# Side-chain chemistry between an antibody Fv and a plasmid stabilization protein

The starting design was an antibody Fv placed against the plasmid stabilization system protein of Flavobacterium psychrophilum, across a site made largely of helices and loops. All structures and outcomes here came from prediction, and none was measured.

Target: MKHELIIKEEASLEIIESYLFYESKSIGLGERFLNNPDDYFNRIQNFPEHYQIKRKPYREAFVKKFPFVIVYEISENEVIVYAVFHSSRNPSEKP

Starting design: VH: EVQLVQSGAEVKKPGESLKISCKGSGYTFTNYYIGWVRQMPGKGLEWMGDIDPDFSKTYYSEKFKVQVTISADKSISTAYLQWSSLKASDTAMYYCARDEGFGGIGMDYWGQGTLVTVSS VL: DIVMTQTPLSLSVTPGQPASISCRSSQSLEFFSGNDRLHWYLQKPGQSPQLLIYEASNRYEGVPDRFSGSGSGTDFTLKISRVEAEDVGVYYCMQMDALEDTFGQGTKVEIK

Predicted structure:
């Protein structure tokens, strides 16, 4: 049985803002963006421990192709998504 | 060391099918996209599409989306480019490349290329 | 689609002299915080492409410091301060900011 997905309001707003940003750059790019978080959410619901703990108890899933991080926690049979936020830094500068 | 090793050169006739491969090693295969790039003889580079082998999700250039199929088998760290019916105009060098994705540096490792020759 | 236009398409350079290659995009490549999604590649004769510069101005590991990238938005430049024999090949800019990745036409650099 897969875990229940809870997306916090702040995370939902971040997704919407990101969609609007990408769509403003190119028609259809917002839709390509939206398809990526959905795949990660489905993975997290079915395999909650797949992604590493970054700062206990929080786990981070990096969204490939789009520089976003999904921050979540496992609580009993729930997966709670706290953020879907844009990396504000050049990824090549991170260790 | 990170390597992408492609299958060998192919000589084919129009109408034949073909599947070429790109095997990744020295890194976690499912953490990166694999892109495919065409180079026609004497011409520049053309992006054909890519695949996220973790989710088996593909995105195709509009030019190529009905001409080729991109796939991957993550259990053997291998991506594929496939034609159901080759044309003489498919004669080209085909590269696979690892896309760092979130890293932002683009395609950092490239395969050696597979030369496909289609002649009647 | 974002169209990438390189100039010149061919460049013949005396060894030790500088070279400059321009790349122009049909729309801005500026990303969220000003990180332009523009990369430069070199394809030496008979070889696969290799990454030189990422995000407009950052040299990739092992790339000599005679290579530098600059520009933002729609206009980008690759400079080679002193061309050496090993720099011969075709230089491509590439954008990764839209639905499809696109390359410039390439600039062939030769030694005079």
């Amino acid at each position: 049985m897969k875990h229940e997905l809870i997306i916090k309001e702040e995370a939902s707003l971040e997704i919407i803002e990101s969609y609007l940003f990408y769509e403003s750059k190119s028609i259809g790019l917002g839709e390509r963006f939206l398809n990526n978080p959905d795949d990660y959410f489905n993975r997290i619901q079915n395999f909650p421990e797949h992604y590493q703990i970054k700062r206990k108890p929080y786990r981070e899933a990096f969204v490939k192709k789009f520089p976003f991080v999904i921050v979540y926690e496992i609580s009993e049979n729930e997966v709670i998504v706290y953020a879907v936020f844009h990396s504000s830094r050049n990824p090549s500068e991170k260790p | 060391e990170v390597q992408l090793v492609q299958s060998g050169a192919e000589v084919k006739k129009p109408g034949e099918s073909l599947k070429i491969s790109c095997k990744g090693s020295g890194y976690t295969f499912t953490n990166y996209y694999i892109g495919w790039v065409r180079q026609m003889p004497g011409k520049g580079l053309e992006w054909m599409g890519d695949i996220d082998p973790d989710f088996s999700k593909t995105y195709y250039s509009e030019k190529f989306k009905v001409q080729v199929t991109i796939s991957a088998d993550k259990s053997i760290s291998t991506a594929y480019l496939q034609w159901s019916s080759l044309k003489a105009s498919d004669t080209a060098m085909y590269y696979c490349a690892r896309d760092e994705g979130f890293g932002g540096i683009g395609m950092d490792y490239w395969g050696q290329g597979t030369l496909v020759t289609v002649s009647s | 689609d974002i169209v990438m236009t390189q100039t010149p398409l061919s460049l013949s350079v005396t060894p030790g002299q500088p070279a400059s290659i321009s790349c122009r995009s049909s729309q801005s490549l500026e990303f969220f915080s000003g990180n332009d999604r523009l990369h430069w590649y070199l394809q030496k004769p008979g070889q696969s492409p290799q990454l030189l510069i990422y995000e407009a101005s950052n040299r990739y590991e092992g790339v000599p410091d005679r290579f530098s990238g600059s520009g933002s938005g729609t206009d980008f430049t690759l400079k080679i301060s002193r061309v050496e024999a090993e720099d011969v090949g075709v230089y491509y800019c590439m954008q990764m900011d839209a639905l499809e990745d696109t390359f410039g036409q390439g600039t062939k650099v030769e030694i005079k």

Residues are numbered sequentially along each chain. In CDR-H2, heavy-chain D50, D52 and D54 faced a basic patch formed by target R32, R43, K64 and K65, while heavy-chain F55 lay against target D39, Y40 and R43. Light-chain F31 and F32 covered an aromatic patch around target F21, Y22, F68 and H86, and CDR-L3 reached target K25, L29 and R32. A script chose the mutations, making each mutant from the running best.

## The light-chain loops and the rim of CDR-H1

The first mutant was light-chain Y54->I/L99->T. Y54, in the framework, had no steady target contact, whereas L99 in CDR-L3 rested against target G28, L29 and R32 and hydrogen-bonded to R32 through its backbone. The modelled interface deteriorated, and the Fv could not be placed reliably. Losing leucine's nonpolar reach was a plausible cause, though the framework change could also have mattered.

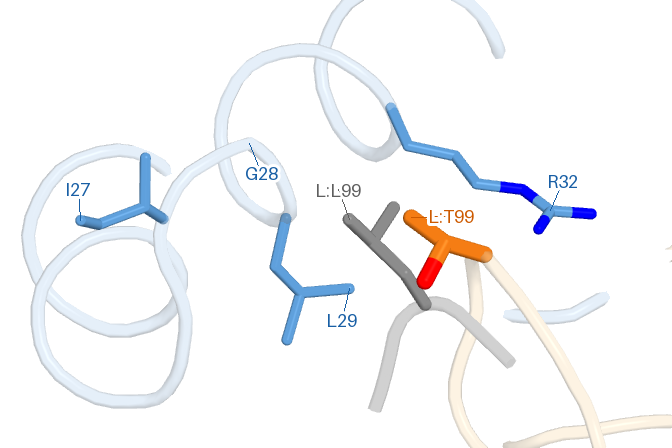
Light-chain L99->T beside target G28, L29 and R32, with the old side chain gray, the new one orange and target residues blue. Dashes in these pictures mark polar contacts in a single prediction; only those that persist from model to model count as bonds in the text.

Next came heavy-chain N31->D/light-chain F31->D. The asparagine, in CDR-H1, had only grazed target K64, while the phenylalanine, in CDR-L1, had covered target Y22, P67 and H86. The modelled interface improved, and both mutations entered the running best. Heavy-chain D31 still just brushed K64, and light-chain D31 made only faint contact with target F21 and H86, so the contacts did not explain the gain. Extra negative charge may have suited this basic site, but neither mutation was tested alone.

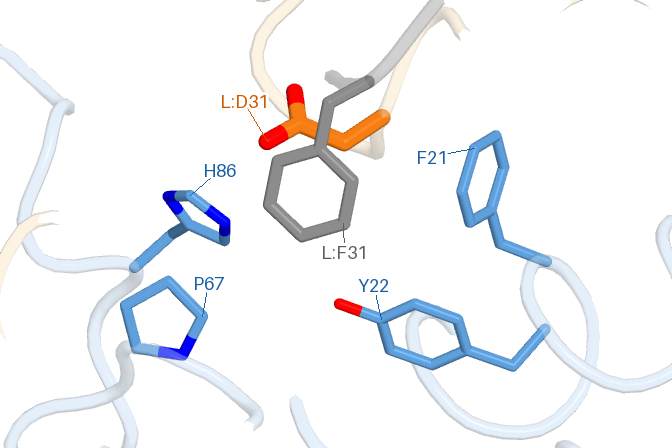
Light-chain F31->D with target F21, Y22, P67 and H86.

## The heavy chain around target Y40, R43 and K64

Heavy-chain D54->W replaced a CDR-H2 aspartate that formed salt bridges with target R43 and K64. The modelled interface deteriorated sharply, leaving no dependable pose. A bulky, neutral indole cannot supply that charge pairing, which probably helped hold the loop on the target.

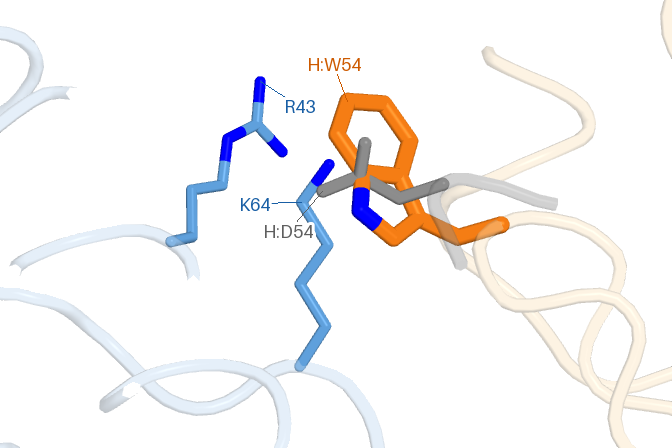
Heavy-chain D54->W with target R43 and K64.

In CDR-H1, heavy-chain Y33->F removed the hydroxyl from a tyrosine that hydrogen-bonded to target N36 and leaned on target K64 and K65. The modelled interface was essentially unchanged, and the running best kept tyrosine. Phenylalanine still lay against both lysines, suggesting that the hydrogen bond added little.

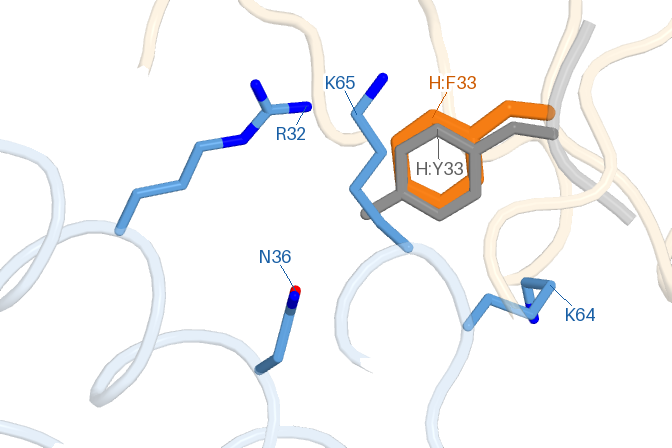
Heavy-chain Y33->F with target R32, N36, K64 and K65.

Heavy-chain F55->I exchanged the ring lying against target D39, Y40 and R43 for a branched aliphatic group. A large deterioration of the modelled interface followed, with no convincing placement of the Fv. Hydrophobicity alone was apparently insufficient, perhaps because a flat ring fits against tyrosine and arginine in a way isoleucine cannot.

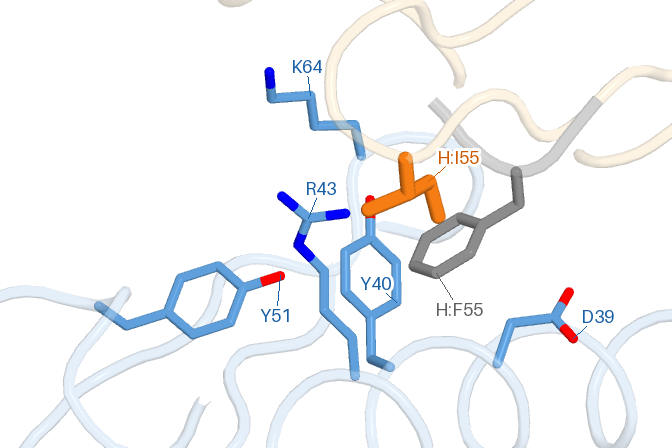
Heavy-chain F55->I with target D39, Y40 and R43.

Heavy-chain D50->E/F55->I combined that ring replacement with a longer acid at position 50, where aspartate had paired with target R32 and K65. Again the modelled interface deteriorated badly and the pose was uncertain. Since F55->I had done as much alone, this showed only that glutamate did not rescue it.

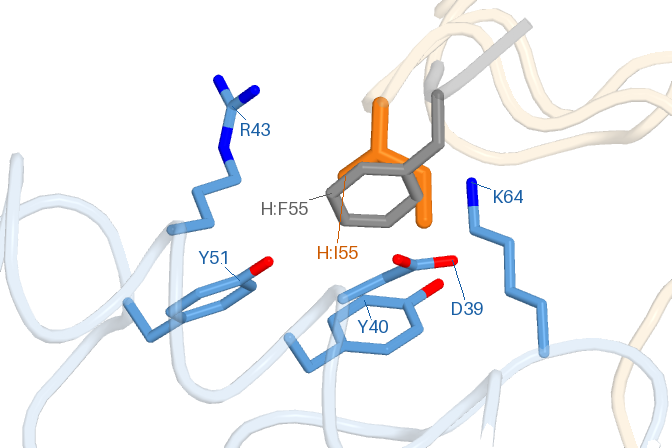
Heavy-chain F55->I in the double mutant, with target D39, Y40, R43, Y51 and K64.

Heavy-chain D52->Y put a phenol in place of the carboxylate paired with target K64. The modelled interface deteriorated severely, and no reliable pose emerged. The lost salt bridge, the added bulk or both could have been responsible.

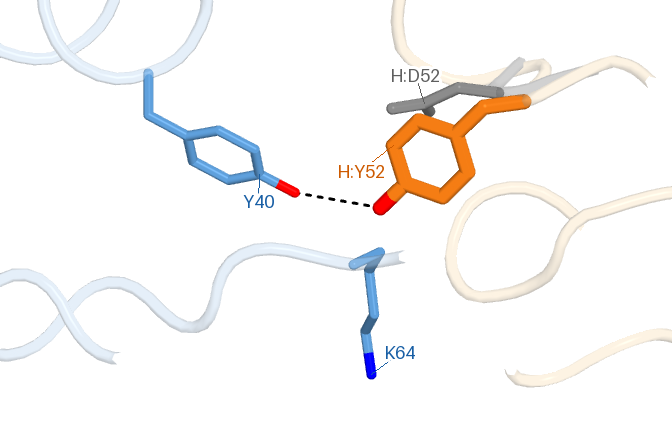
Heavy-chain D52->Y with target Y40 and K64.

## CDR-L1, CDR-L3 and CDR-H3

Light-chain Q27->D/D97->W altered the surroundings of target K25. Q27 had hydrogen-bonded to its backbone, and D97 had lain against it in a salt bridge. The modelled interface deteriorated. Light-chain W97 contacted target F21, Y22 and K25, and light-chain F32 gained contact with target F68, but light-chain D27 scarcely reached K25 and light-chain E30 lost its backbone hydrogen bond to it. The added packing seemingly did not repay the lost polar contacts.

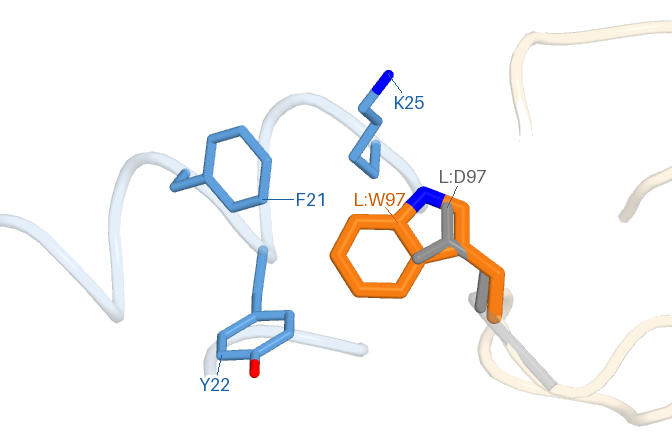
Light-chain D97->W with target F21, Y22 and K25.

Light-chain D101->S took away a CDR-L3 acid that paired with target K65. The modelled interface held about level, so the aspartate stayed. Serine made no consistent target contact. The bridge may have been dispensable because heavy-chain acids also served K65.

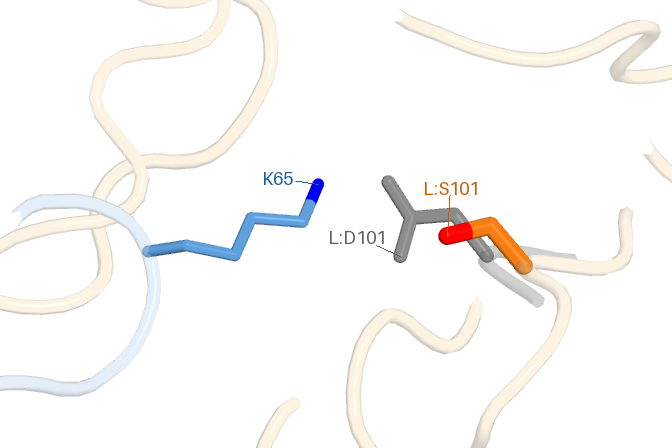
Light-chain D101->S with target K65.

Two aromatic residues changed in heavy-chain F102->R/light-chain F32->M. F102, in CDR-H3, had been touching target F62 and S87, and F32 had been touching target E17, S18, F21 and H86. This pair improved the modelled interface and was carried forward. The arginine only skimmed target P67, while the methionine settled among target S18, F21, Y22, F68 and H86. A flexible thioether may have fitted that aromatic patch better than a rigid ring, although the gain could not be assigned to either mutation.

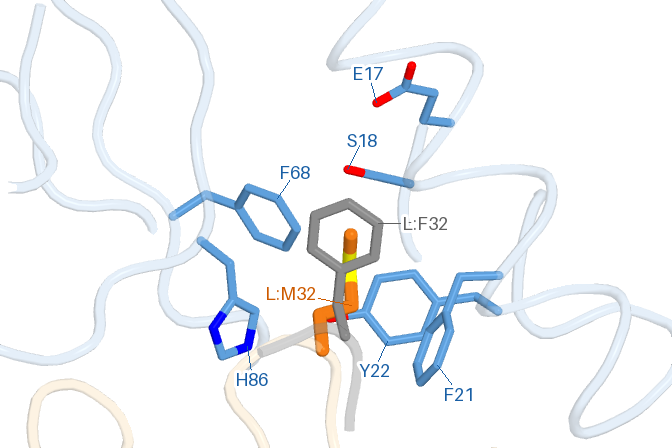
Light-chain F32->M with target S18, F21, Y22, F68 and H86.

## CDR-H2 and the light-chain contacts

Heavy-chain D54->S/light-chain D31->A removed two carboxylates, the first bridging target R43 and K64, the second by now resting on target H86. The modelled interface deteriorated greatly, and the Fv had no trustworthy placement. With both small serine and large tryptophan faring badly at heavy-chain position 54, lost charge was the simplest shared explanation, though the alanine may have contributed.

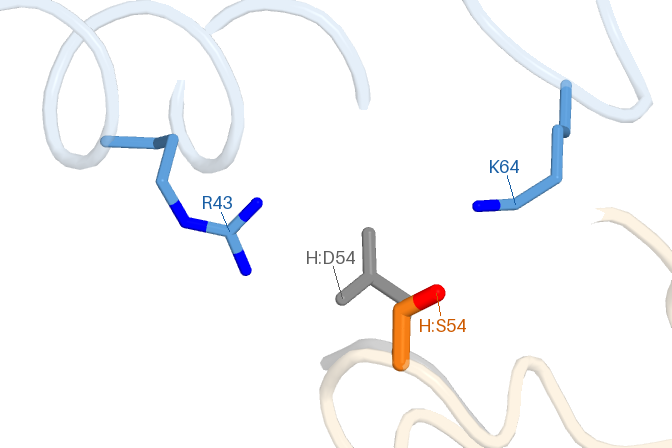
Heavy-chain D54->S with target R43 and K64, the mutant overlaid on the earlier design's pose.

Heavy-chain F55->R introduced a positive charge where the ring had met target D39, Y40 and R43. The result was a steep deterioration in the modelled interface. Arginine formed a salt bridge with D39 and hydrogen bonds to target N36 and the backbone of target N35, while light-chain N35 gained a hydrogen bond to target S88. However, heavy-chain D54 lost its bridge to target K64, and light-chain M32 came off target Y22. Attractive local contacts appeared to come at the expense of the wider fit.

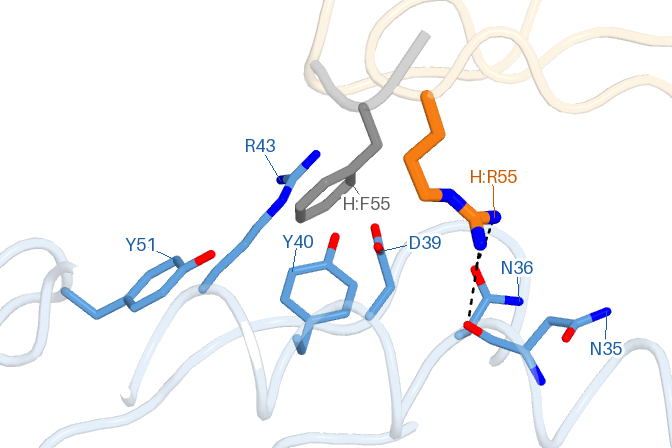
Heavy-chain F55->R with target N35, N36, D39, Y40 and R43.

In heavy-chain Y59->Q/light-chain L99->Q, both old residues had lain against target R32. The leucine had also touched target L29 and bonded to R32 through its backbone. The modelled interface changed little, and neither mutation was kept. Heavy-chain Q59 hydrogen-bonded to R32, while light-chain Q99 stayed on L29 and hydrogen-bonded to target S26. These bonds may have offset the lost packing, which included that of light-chain D97 on target K25.

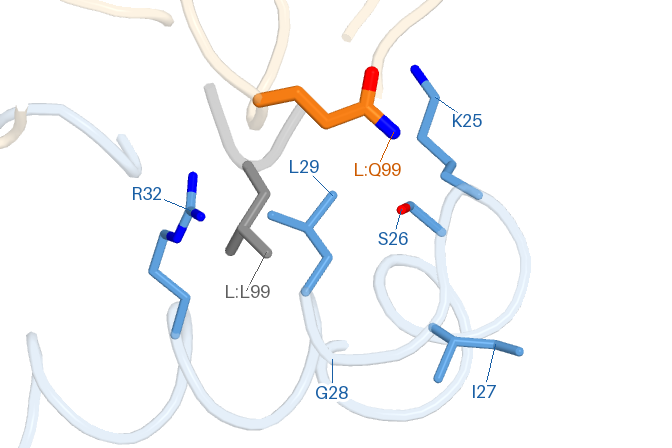
Light-chain L99->Q with target K25, S26, L29 and R32.

Heavy-chain F55->R/light-chain Q27->W replaced both the ring on target D39, Y40 and R43 and the glutamine bonded to the backbone of target K25. The modelled interface deteriorated heavily, and the pose shifted. Arginine paired with D39 and both touched and hydrogen-bonded to Y40, while tryptophan lay on target S26. Other contacts formed with target E17, N36 and S88, but heavy-chain Y33 lost its hydrogen bond to N36, and heavy-chain D50 and D54 lost their bridges to target R32 and K64, respectively. Given its effect alone, the arginine was the likelier cause.

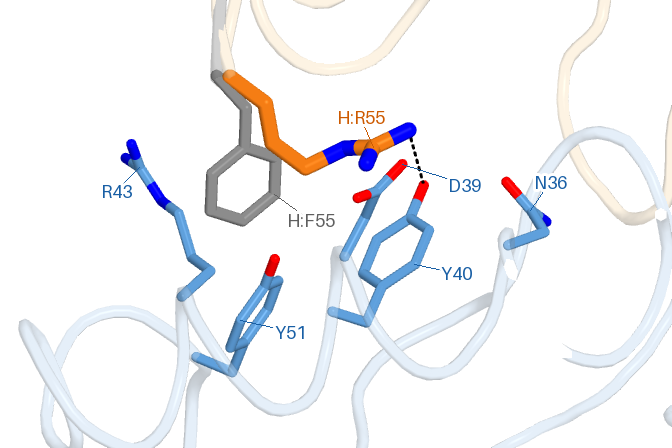
Heavy-chain F55->R with target N36, D39, Y40 and R43, the old binder overlaid on the new pose.

## CDR-H3 and CDR-L3 near target L29

Heavy-chain R102->K kept the positive charge on a residue that had only skimmed target P67. The modelled interface stayed about the same, and arginine was retained. Lysine lay against target K65 and F66 and made a backbone-to-backbone hydrogen bond with K65, while light-chain L99 gained contact with target G28. The lysine's charge also sat near target R32 and K65, where repulsion may have cancelled any benefit.

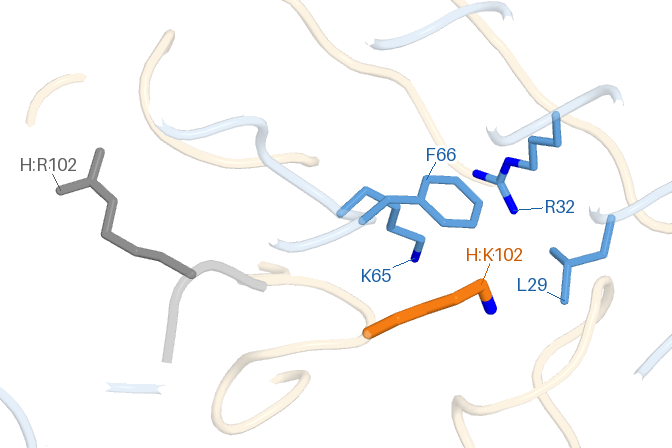
Heavy-chain R102->K with target L29, R32, K65 and F66, the old binder overlaid on the new pose.

Light-chain A98->G trimmed the methyl group from a CDR-L3 residue in marginal contact with target L29. With this mutation the modelled interface improved, and glycine joined the running best. Its contact with L29 remained marginal, so direct packing offered no explanation. Greater backbone freedom may have helped the loop and its neighbours settle.

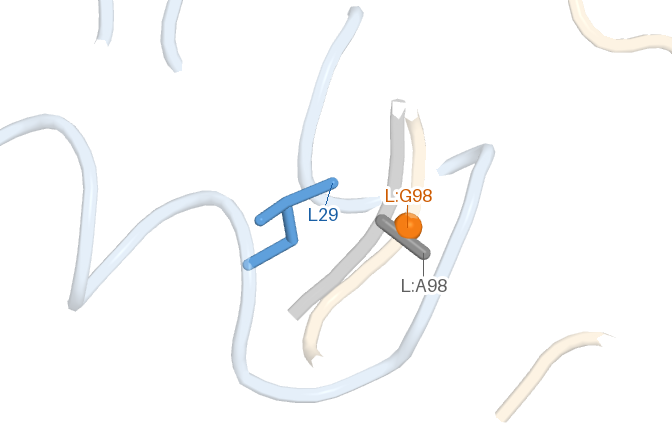
Light-chain A98->G with target L29.

Heavy-chain R102->E/light-chain S28->R reversed one charge and added another. In the running best, R102 now lay against target L29, K65 and F66, bonded backbone to backbone with K65, and sat near the like charge of target R32. S28 made a backbone hydrogen bond to target K25. The modelled interface was comparable, and the pair was not adopted. Glutamate touched target F62, light-chain R28 kept the backbone bond, and light-chain R37 gained a hydrogen bond to the backbone of K65. That bond and relief from repulsion may have balanced the lost contacts.

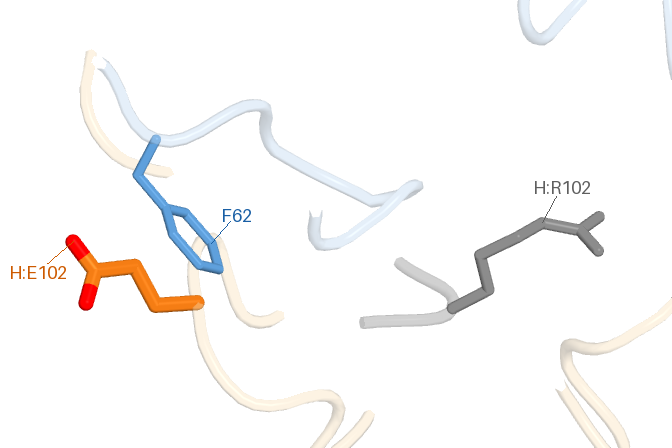
Heavy-chain R102->E with target F62, the old binder overlaid on the new pose.

## The interface as a whole

The best design carried heavy-chain N31->D/F102->R and light-chain F31->D/F32->M/A98->G. Its modelled interface was greatly improved over the start, although predicted with only moderate confidence.

Best design: VH: EVQLVQSGAEVKKPGESLKISCKGSGYTFTDYYIGWVRQMPGKGLEWMGDIDPDFSKTYYSEKFKVQVTISADKSISTAYLQWSSLKASDTAMYYCARDEGRGGIGMDYWGQGTLVTVSS VL: DIVMTQTPLSLSVTPGQPASISCRSSQSLEDMSGNDRLHWYLQKPGQSPQLLIYEASNRYEGVPDRFSGSGSGTDFTLKISRVEAEDVGVYYCMQMDGLEDTFGQGTKVEIK

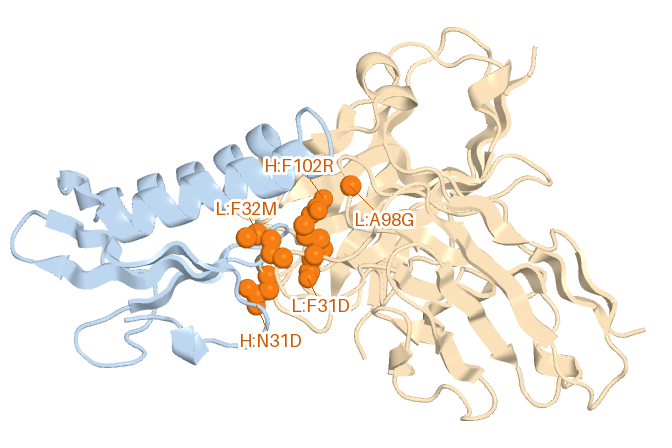
The whole complex, with the target pale blue, the binder pale orange and side chains that differ from the start as orange spheres.

The predictions favored an acidic CDR-H2 with an aromatic ring beside the acids: aspartates at heavy-chain 52 and 54 facing target K64 and R43, and phenylalanine at heavy-chain 55 against target D39, Y40 and R43. On the light chain, they favored polar partners for target K25 at positions 27 and 97, and glycine at 98. Light-chain M32 on the aromatic patch and aspartate at position 31 of each chain were also preferred, though only as parts of paired changes.

There was more latitude at heavy-chain 59 and 102, at light-chain 28 and 101, and in the hydroxyl of heavy-chain Y33. Light-chain 99 accepted glutamine in one pairing, whereas the pair containing threonine fared worse. For predicted binding, the main things to avoid were neutral replacements for heavy-chain D52 or D54, isoleucine or arginine in place of heavy-chain F55, and trading the polar contacts around target K25 for bulk.